A tryptophan on a surface loop marks the heart of this binding site, surrounded by other aromatic side chains. It belongs to the target, an RcnB family protein, which is paired here with a helical minibinder of 94 residues. Every structure and outcome below comes from computation, not measurement.

Target sequence: MSRVFRETRRDMTVRDRWNSDWRNDRRYDWRRYRDYNRSLFYLGSYYDPFGYGYNRFQIGWSLWPSYYGQNYWINDPWQYRLPPAYGPYRWVRYWDDALLVNVYTGEVVDVLYSFFW

Starting binder sequence: MAKYKITRLELEGLKYQAAHETKKALRNVESADSIEEAIKYAKLAKSRLKLLKELEGVKGTISDSVFEMARKNMKASKSGSFDLLEKRLKKQAQ

Predicted structure:
């Protein structure tokens, strides 16, 4: 929580951009948590905004805005033991993946494949 | 030449990305460290602006030449959404 509530009052710099260090934080042990809470991670049918199939989006790729509209947001990342997203970032659902997307540029900056069922 | 049916939402996605990439290239001209670098970004901005102008004339179908222009721009930008559009349009051409 304290690491995620880090408020920066200075301009964003390259080193202040999102990084994957949260994966080493025991608070966000989502894999173990998911194994004991399987039904929580079953979200039901996914409806692609364009009617497309799955594409394994990678970090550094960009998405068109329809993929990160508010109805795809993961509104409570902690519910899935994900760190909170702040600034330009939002966790979104994409099929069974969780993507962290910069909602101003569409860039994927973090991803968890096969996170949901 | 082949023409591809494109939905309104797909066209909006292409336009958004072309406009975004144009703005990004123009900012890079302003922050360039050399005249050579500034020329490089100005050429990128011109290319992406040309694509945007072509897309503004699209009315439900996209010509092969405009699609190829889009493909070049979007591959350079690592557009995951364009990859899916490309797959759909290639099936349409078969």
């Amino acid at each position: 929580m304290s690491r995620v509530f880090r408020e920066t009052r200075r301009d964003m710099t390259v080193r202040d951009r999102w990084n994957s260090d949260w994966r080493n934080d025991r608070r966000y042990d989502w894999r173990r948590y998911r194994d004991y809470n399987r039904s929580l991670f079953y979200l039901g049918s996914y409806y692609d905004p364009f009617g497309y199939g799955y594409n394994r989006f990678q970090i550094g790729w960009s998405l068109w805005p329809s993929y990160y509209g508010q109805n795809y947001w993961i509104n409570d990342p902690w519910q899935y033991r994900l760190p909170p997203a702040y600034g330009p970032y939002r966790w979104v659902r994409y099929w069974d993946d969780a993507l962290l997307v910069n909602v101003y540029t569409g860039e994927v900056v973090d991803v968890l494949y096969s996170f949901f069922w | 030449m082949a023409k591809y049916k494109i939905t309104r939402l797909e066209l909006e996605g292409l336009k958004y990305q072309a406009a975004h990439e144009t703005k990004k290239a123009l900012r890079n001209v302003e922050s360039a460290d050399s005249i050579e670098e500034a020329i490089k970004y100005a050429k990128l901005a011109k290319s992406r602006l040309k694509l945007l102008k072509e897309l503004e004339g699209v009315k439900g179908t996209i010509s092969d030449s405009v699609f190829e222009m889009a493909r070049k721009n979007m591959k350079a930008s690592k557009s995951g959404s364009f990859d899916l559009l490309e797959k759909r349009l290639k099936k349409q051409a078969q």

That tryptophan is the target's Trp64. The binder meets it and its neighbours with helix 1, helix 4 and the loop leading into helix 4. Each trial mutates the incumbent, meaning the best design so far, and is judged against it. The starting design is the first incumbent.

## Trial 1: Tyr16

Problem: What happens with arginine in place of Tyr16, on the binder's helix 1?

Solution: Predicted binding is much weaker. The tyrosine rests against target Pro65 and hydrogen-bonds to the backbone of target Tyr104, whereas the arginine variant cannot be placed reliably on the target. A flexible, charged chain is probably a poor substitute for an aromatic ring against proline. Tyrosine stays.

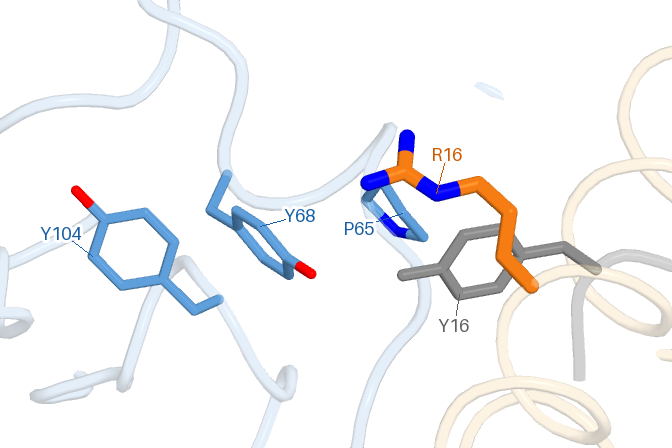
Arginine (orange) in place of binder Tyr16 (gray), with target Pro65, Tyr68 and Tyr104 in blue. These views use one predicted model apiece and draw its polar contacts as dashes; the discussion ignores those that don't recur across predictions.

## Trial 2: Ser81

Problem: Over on helix 4, how does the binder fare with tyrosine in place of Ser81?

Solution: It underperforms badly in silico and is set aside. Serine sits against target Trp64 and hydrogen-bonds to its backbone. With tyrosine, no convincing bound arrangement emerges, which suggests that a large ring has too little room this close to the target's loop.

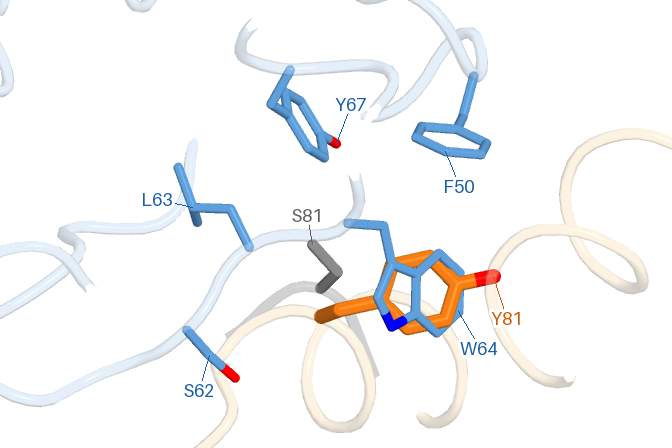
Tyrosine in place of binder Ser81, overlaid on the earlier pose beside target Leu63, Trp64 and Tyr67.

## Trial 3: Leu9

Problem: Phenylalanine in place of Leu9 keeps this helix 1 position hydrophobic. What does it do to the complex?

Solution: The mutation is predicted to destabilize it, so leucine remains. Both side chains lie against target Phe50, and the contacts alone do not explain the difference. Evidently an aromatic residue on the target need not prefer an aromatic partner.

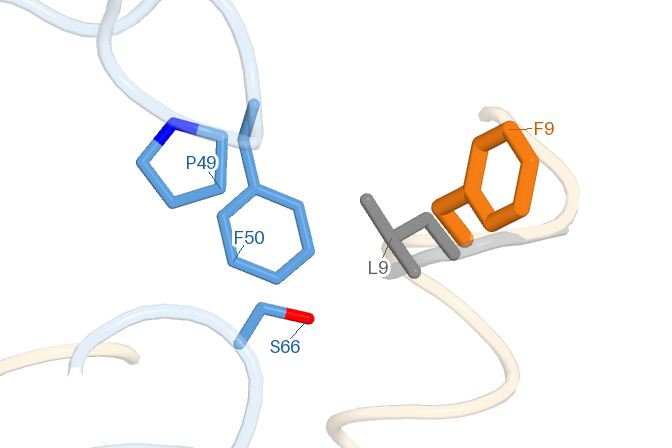
Phenylalanine in place of binder Leu9, near target Pro49, Phe50 and Ser66.

## Trial 4: Ser81

Problem: What about histidine in place of Ser81 on helix 4?

Solution: This is expected to hurt. Histidine keeps serine's contact and hydrogen bond with target Trp64 and also reaches target Phe57, Leu63 and Tyr67. However, binder Gly80 loses its backbone hydrogen bond to target Ser62, and binder Leu84 leaves target Phe57. The ring seems to gain contacts by displacing its neighbours, consistent with the larger penalty for the bulkier tyrosine. Serine is retained.

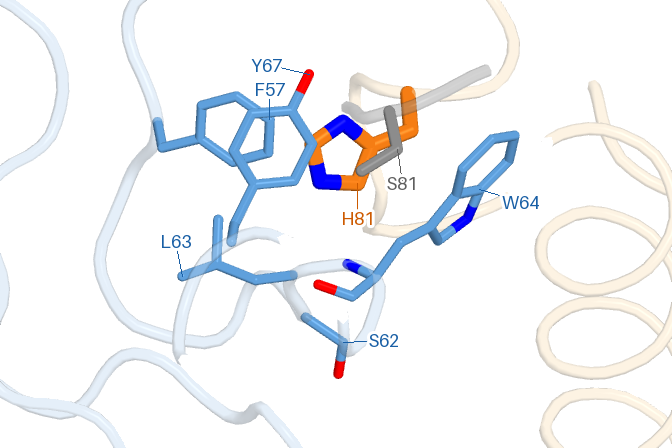
Histidine in place of binder Ser81, among target Phe57, Ser62, Leu63, Trp64 and Tyr67.

## Trial 5: Leu14

Problem: Suppose helix 1 carries tyrosine in place of Leu14. What follows?

Solution: Predicted binding becomes far weaker, and the incumbent stands. Leucine leans on target Trp64, while tyrosine only grazes it. The rigid ring may be awkward to accommodate, though the contacts say little about why the penalty is so large.

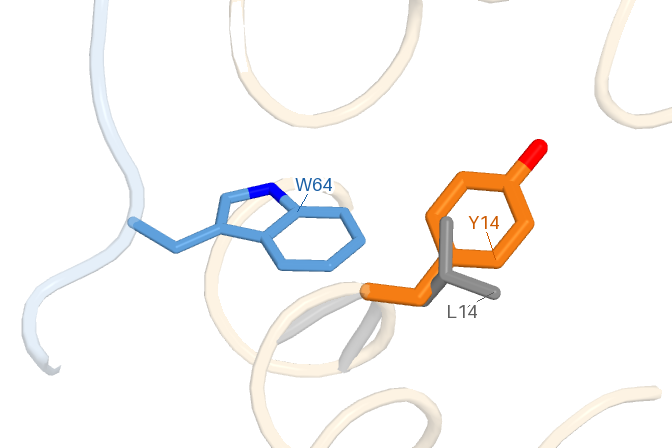
Tyrosine in place of binder Leu14, beside target Trp64.

## Trial 6: Leu14

Problem: At the same position, how does glutamine in place of Leu14 compare?

Solution: It roughly ties with the incumbent in silico and is not adopted. The binder settles into a different pose, with glutamine just brushing target Gly51 instead of meeting Trp64. Leucine's contact therefore looks dispensable, although the changed pose clouds the comparison.

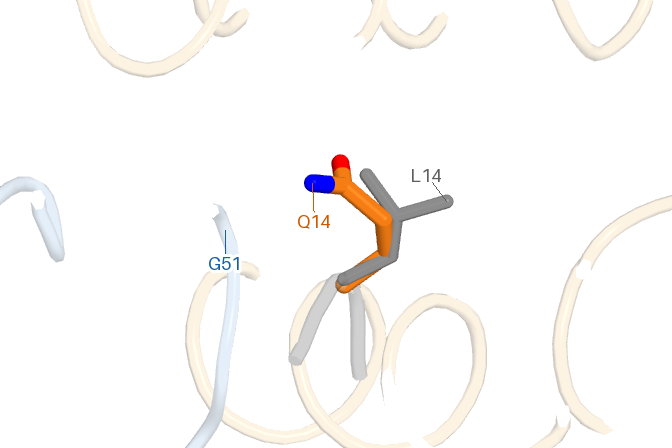
Glutamine in place of binder Leu14, near target Gly51, with the old binder overlaid on the new pose.

## Trial 7: Glu10

Problem: What is the effect of threonine in place of Glu10, on helix 1?

Solution: It is predicted to destabilize the complex severely. Glutamate both lies along target Tyr52 and hydrogen-bonds to it, and the threonine variant has no dependable pose. Threonine can form hydrogen bonds too, but presumably lacks the reach or the charge for this one. Glutamate stays.

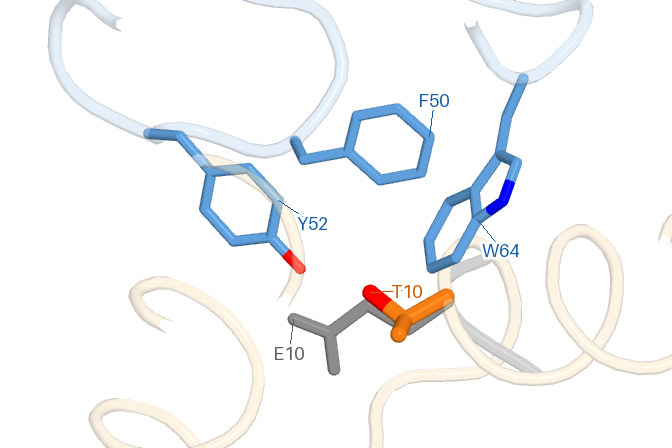
Threonine in place of binder Glu10, overlaid on the earlier pose with target Phe50, Tyr52 and Trp64.

## Trial 8: His20

Problem: Farther along helix 1, what comes of phenylalanine in place of His20?

Solution: The variant outperforms the incumbent in silico. Both rings contact target Thr105, but phenylalanine is less polar and may better suit the threonine's methyl group. Binder Glu10 also picks up a contact with target Phe50. Phe20 is carried forward.

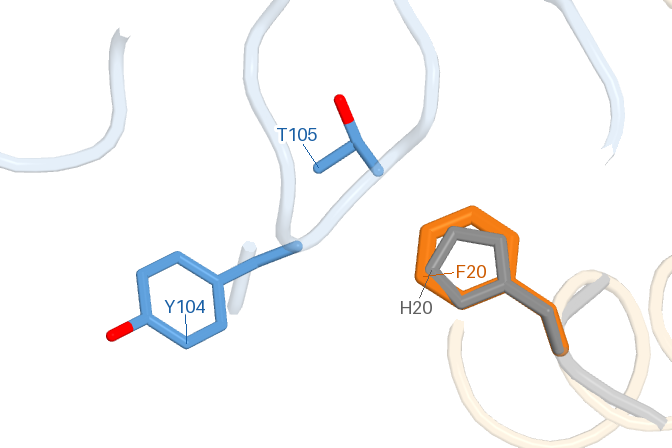
Phenylalanine in place of binder His20, near target Tyr104 and Thr105, with the old binder overlaid on the new pose.

## Trial 9: Gly13

Problem: Glutamate in place of Gly13 adds a charged side chain to helix 1. How does the complex respond?

Solution: Predicted binding is stronger. Glycine hardly reaches target Trp64, whereas glutamate lies against target Phe50 and Trp64 and hydrogen-bonds to both the backbone and side chain of target Ser66. Its methylene groups plausibly suit the rings while its carboxylate finds polar partners.

Elsewhere, binder Gly80 recovers a backbone hydrogen bond to target Asn55 seen in the starting design, and binder Ser81 meets target Tyr67. Binder Glu10 and Leu14 give up their contacts with target Phe50 and Trp64, respectively. Glu13 joins Phe20 in the incumbent.

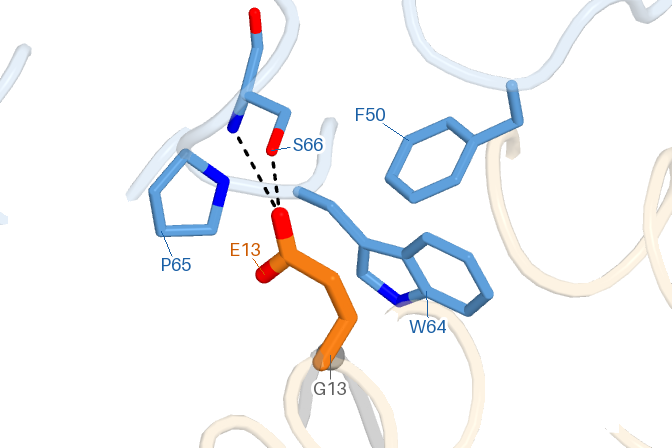
Glutamate in place of binder Gly13, with target Phe50, Trp64, Pro65 and Ser66.

## Trial 10: Arg88

Problem: Lysine in place of Arg88 preserves a positive charge on helix 4. What is the result?

Solution: Predicted binding is essentially unchanged. Arginine rests on target Tyr52 and lysine only skims it, so close contact here appears to contribute little. The incumbent keeps arginine.

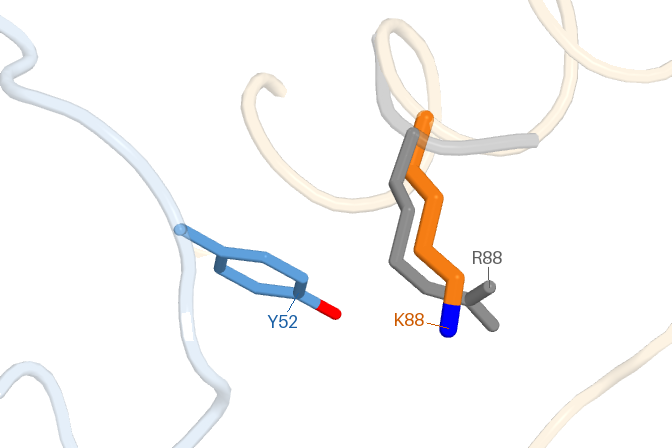
Lysine in place of binder Arg88, beside target Tyr52, with the old binder overlaid on the new pose.

## Trial 11: Leu84

Problem: One turn earlier on helix 4, what does valine in place of Leu84 do?

Solution: It is expected to hurt a great deal, and leucine is kept. Valine touches the same target residues: Tyr52, Asn55 and Phe57. Around it, target Asn55 trades its hydrogen bond with the backbone of binder Gly80 for bonds with binder Asp83 and Lys87. Being shorter and beta-branched, valine may fill the space less well and favor the helix less, costs that the new bonds apparently cannot offset.

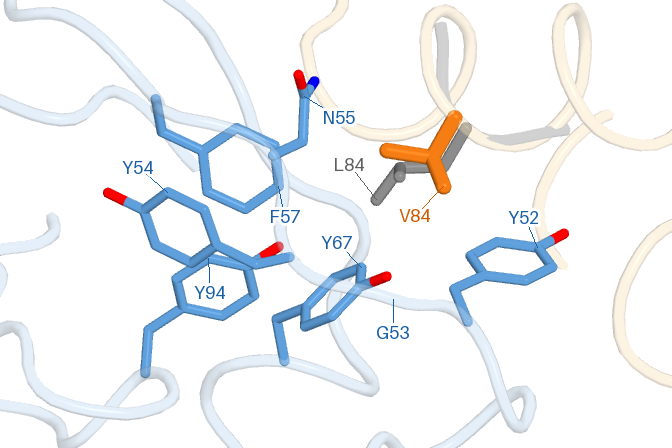
Valine in place of binder Leu84, among target residues including Tyr52, Asn55 and Phe57.

## Trial 12: Tyr16 and Gly80

Problem: Take methionine in place of Tyr16 on helix 1, together with isoleucine in place of Gly80 on helix 4. How does the pair fare?

Solution: It underperforms by a wide margin in silico and is dropped. Methionine scarcely meets target Pro65, where tyrosine sits. Isoleucine contacts target Phe57, Trp61 and Leu63 and keeps glycine's backbone bond to target Ser62, but loses the one to Asn55.

Binder Leu9, Glu10 and Phe82 gain contacts with target Pro49, Phe50 and Trp64, respectively, while binder Phe20, Lys78 and Ser81 lose theirs with target Thr105, Trp61 and Leu63. The whole interface seems to shift, and neither mutation can be blamed alone.

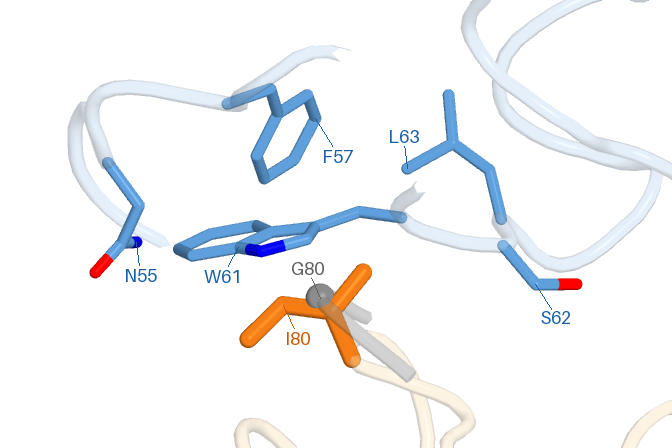
Isoleucine in place of binder Gly80, with target Asn55, Phe57, Trp61, Ser62 and Leu63.

## Trial 13: Glu10

Problem: Back on helix 1, what happens with serine in place of Glu10?

Solution: Predicted binding is far weaker, so glutamate remains. The incumbent holds target Tyr52 through this side chain's packing and hydrogen bond, but the serine variant finds no trustworthy placement. As with threonine, a short hydroxyl side chain seems unable to stand in for a longer carboxylate.

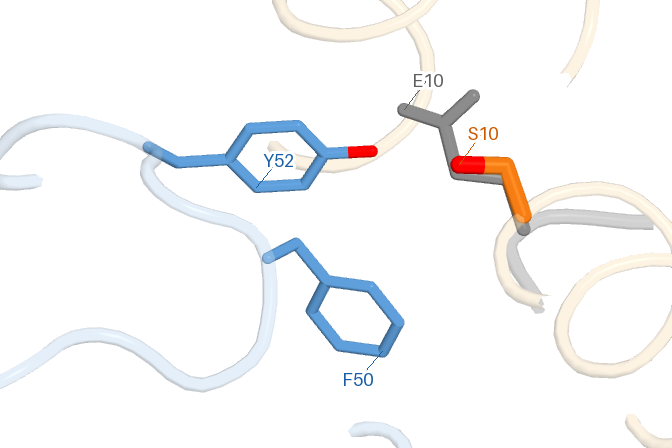
Serine in place of binder Glu10, overlaid on the earlier pose with target Phe50 and Tyr52.

## Trial 14: Glu13

Problem: Arginine in place of Glu13 swaps one long, charged side chain on helix 1 for another. With what effect?

Solution: The swap is predicted to destabilize the complex greatly and is rejected. Glutamate spans target Phe50, Trp64 and Ser66, while arginine leaves the binding mode uncertain. A likely reason is that arginine is bulkier and cannot accept hydrogen bonds from Ser66 as a carboxylate can.

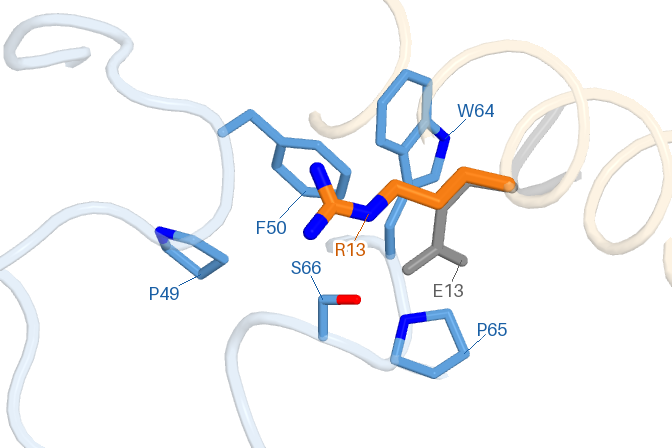
Arginine in place of binder Glu13, overlaid on the earlier pose near target Phe50, Trp64 and Ser66.

## Trial 15: Ser79

Problem: In the loop before helix 4, what does arginine in place of Ser79 bring?

Solution: It is expected to hurt substantially. Serine only brushes target Ser62 and Trp64. Arginine settles against target Trp61, but binder Lys78 loses both that contact and its backbone bond to target Ser62. Binder Ser81 now pairs with the Ser62 backbone, and binder Gly80 lets go of target Asn55. Arginine may be competing with its neighbour and pulling the loop out of register. Serine stays.

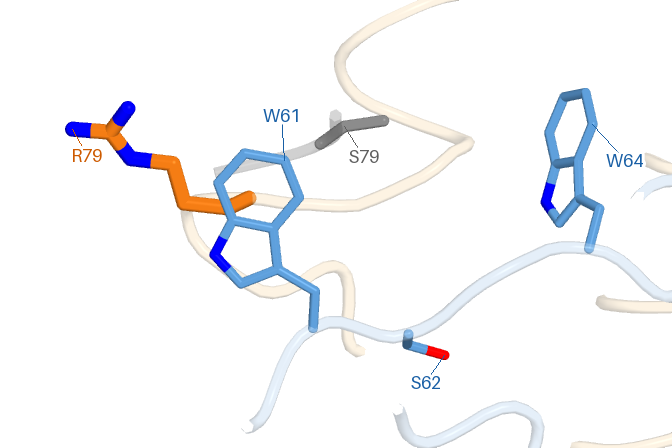
Arginine in place of binder Ser79, beside target Trp61, Ser62 and Trp64.

## Trial 16: Glu10 and Leu85

Problem: What results from leucine in place of Glu10 on helix 1, plus glutamine in place of Leu85 on helix 4?

Solution: The variant heavily underperforms in silico, leaving the incumbent intact. The original residues engage target Tyr52 and Trp64, respectively, and the double mutant has no reliable pose. Leucine cannot make glutamate's side-chain hydrogen bond, and glutamine puts a polar group where a hydrophobic one meets tryptophan. Earlier trials suggest that losing Glu10 could suffice, so the effect at position 85 is unresolved.

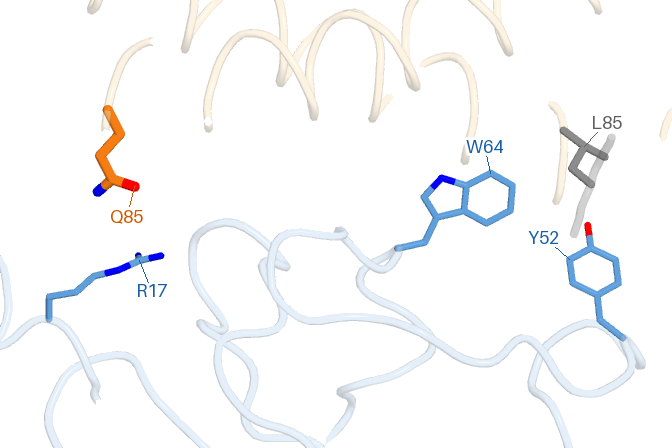
Glutamine in place of binder Leu85, overlaid on the earlier pose with target Arg17, Tyr52 and Trp64.

## Trial 17: Gly80 and Asp83

Problem: How does helix 4 take tyrosine in place of Gly80 along with leucine in place of Asp83?

Solution: Predicted binding is much weaker, and neither mutation is kept. Glycine's backbone bonds to target Asn55 and Ser62, while aspartate lightly touches target Asn55 and Trp61. The variant cannot be positioned with confidence. Crowding at position 80 is plausible, but this pair does not isolate it.

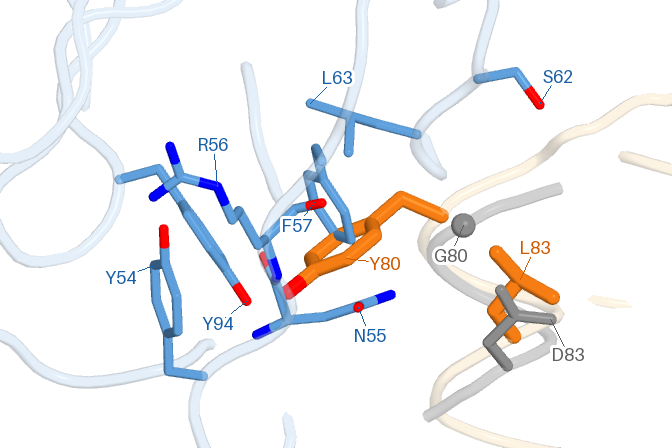
Tyrosine in place of binder Gly80 and leucine in place of Asp83, overlaid on the earlier pose near target Asn55, Phe57 and Ser62.

## Trial 18: Val29 and Asn73

Problem: Consider alanine in place of Val29 on helix 1, with isoleucine in place of Asn73 on helix 3. What changes?

Solution: The pair is predicted to stabilize the complex, and both mutations enter the incumbent. Neither position makes lasting contact with the target before or after, so contacts do not explain the gain. An effect on the binder's own fold is possible, since alanine favors helices and isoleucine is more hydrophobic than asparagine, but neither can be credited separately.

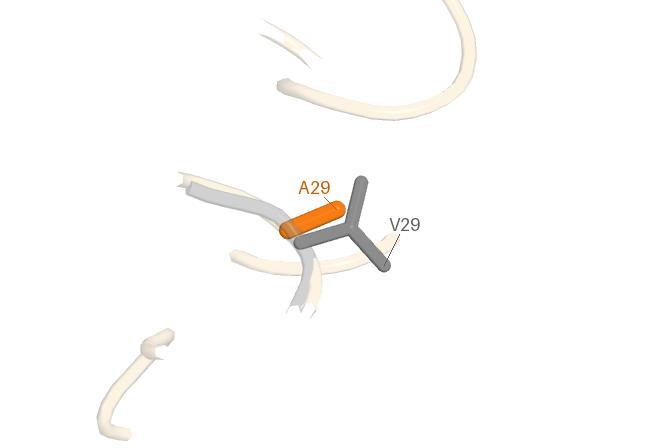
Alanine in place of binder Val29, with the old binder overlaid on the new pose and no target residue near enough to draw.

## What the target asks of a binder

The best design overall carries phenylalanine in place of His20, glutamate in place of Gly13, alanine in place of Val29 and isoleucine in place of Asn73. It far outperforms the starting design in silico, and its interface is predicted with confidence.

Final binder sequence: MAKYKITRLELEELKYQAAFETKKALRNAESADSIEEAIKYAKLAKSRLKLLKELEGVKGTISDSVFEMARKIMKASKSGSFDLLEKRLKKQAQ

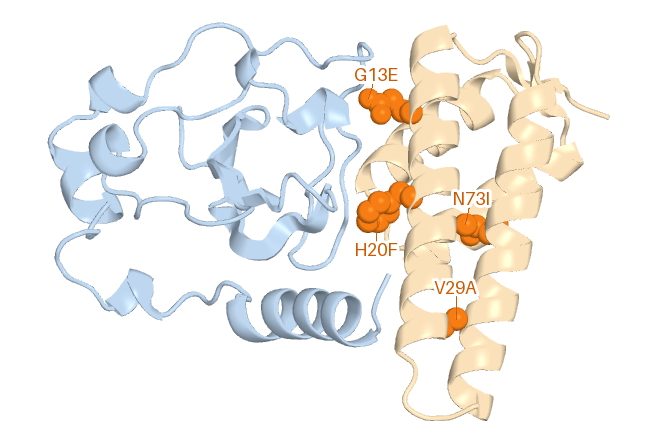
The whole final complex, with the target pale blue, the binder pale orange and side chains that differ from the start as orange spheres.

On helix 1, the predictions favor glutamates that combine packing with hydrogen bonding: Glu10 at target Tyr52, and Glu13 across target Phe50 and Trp64 to Ser66. They also favor aromatic rings at positions 16 and 20, facing target Pro65 and Thr105, and leucine over phenylalanine at position 9. Binder Gln17 hydrogen-bonds to target Ser62 and Trp64, though no trial tests it.

Around helix 4, the favored arrangement pairs the backbones of binder Lys78 and Gly80 with target Ser62, keeps small serines at positions 79 and 81, and sets Leu84 against target Tyr52, Asn55 and Phe57. Binder Gly80 and Leu85, the latter resting on target Trp64, look worth keeping, although both are changed only in pairs. Glutamine at position 14 and lysine at position 88 are tolerated.

The predictions disfavor shortening the binder's side chains at 10 or 84, arginine at 13, 16 or 79, tyrosine at 14, and rings at 81. Above all, they discourage new contacts that come at the expense of the existing backbone hydrogen bonds along the target's tryptophan loop.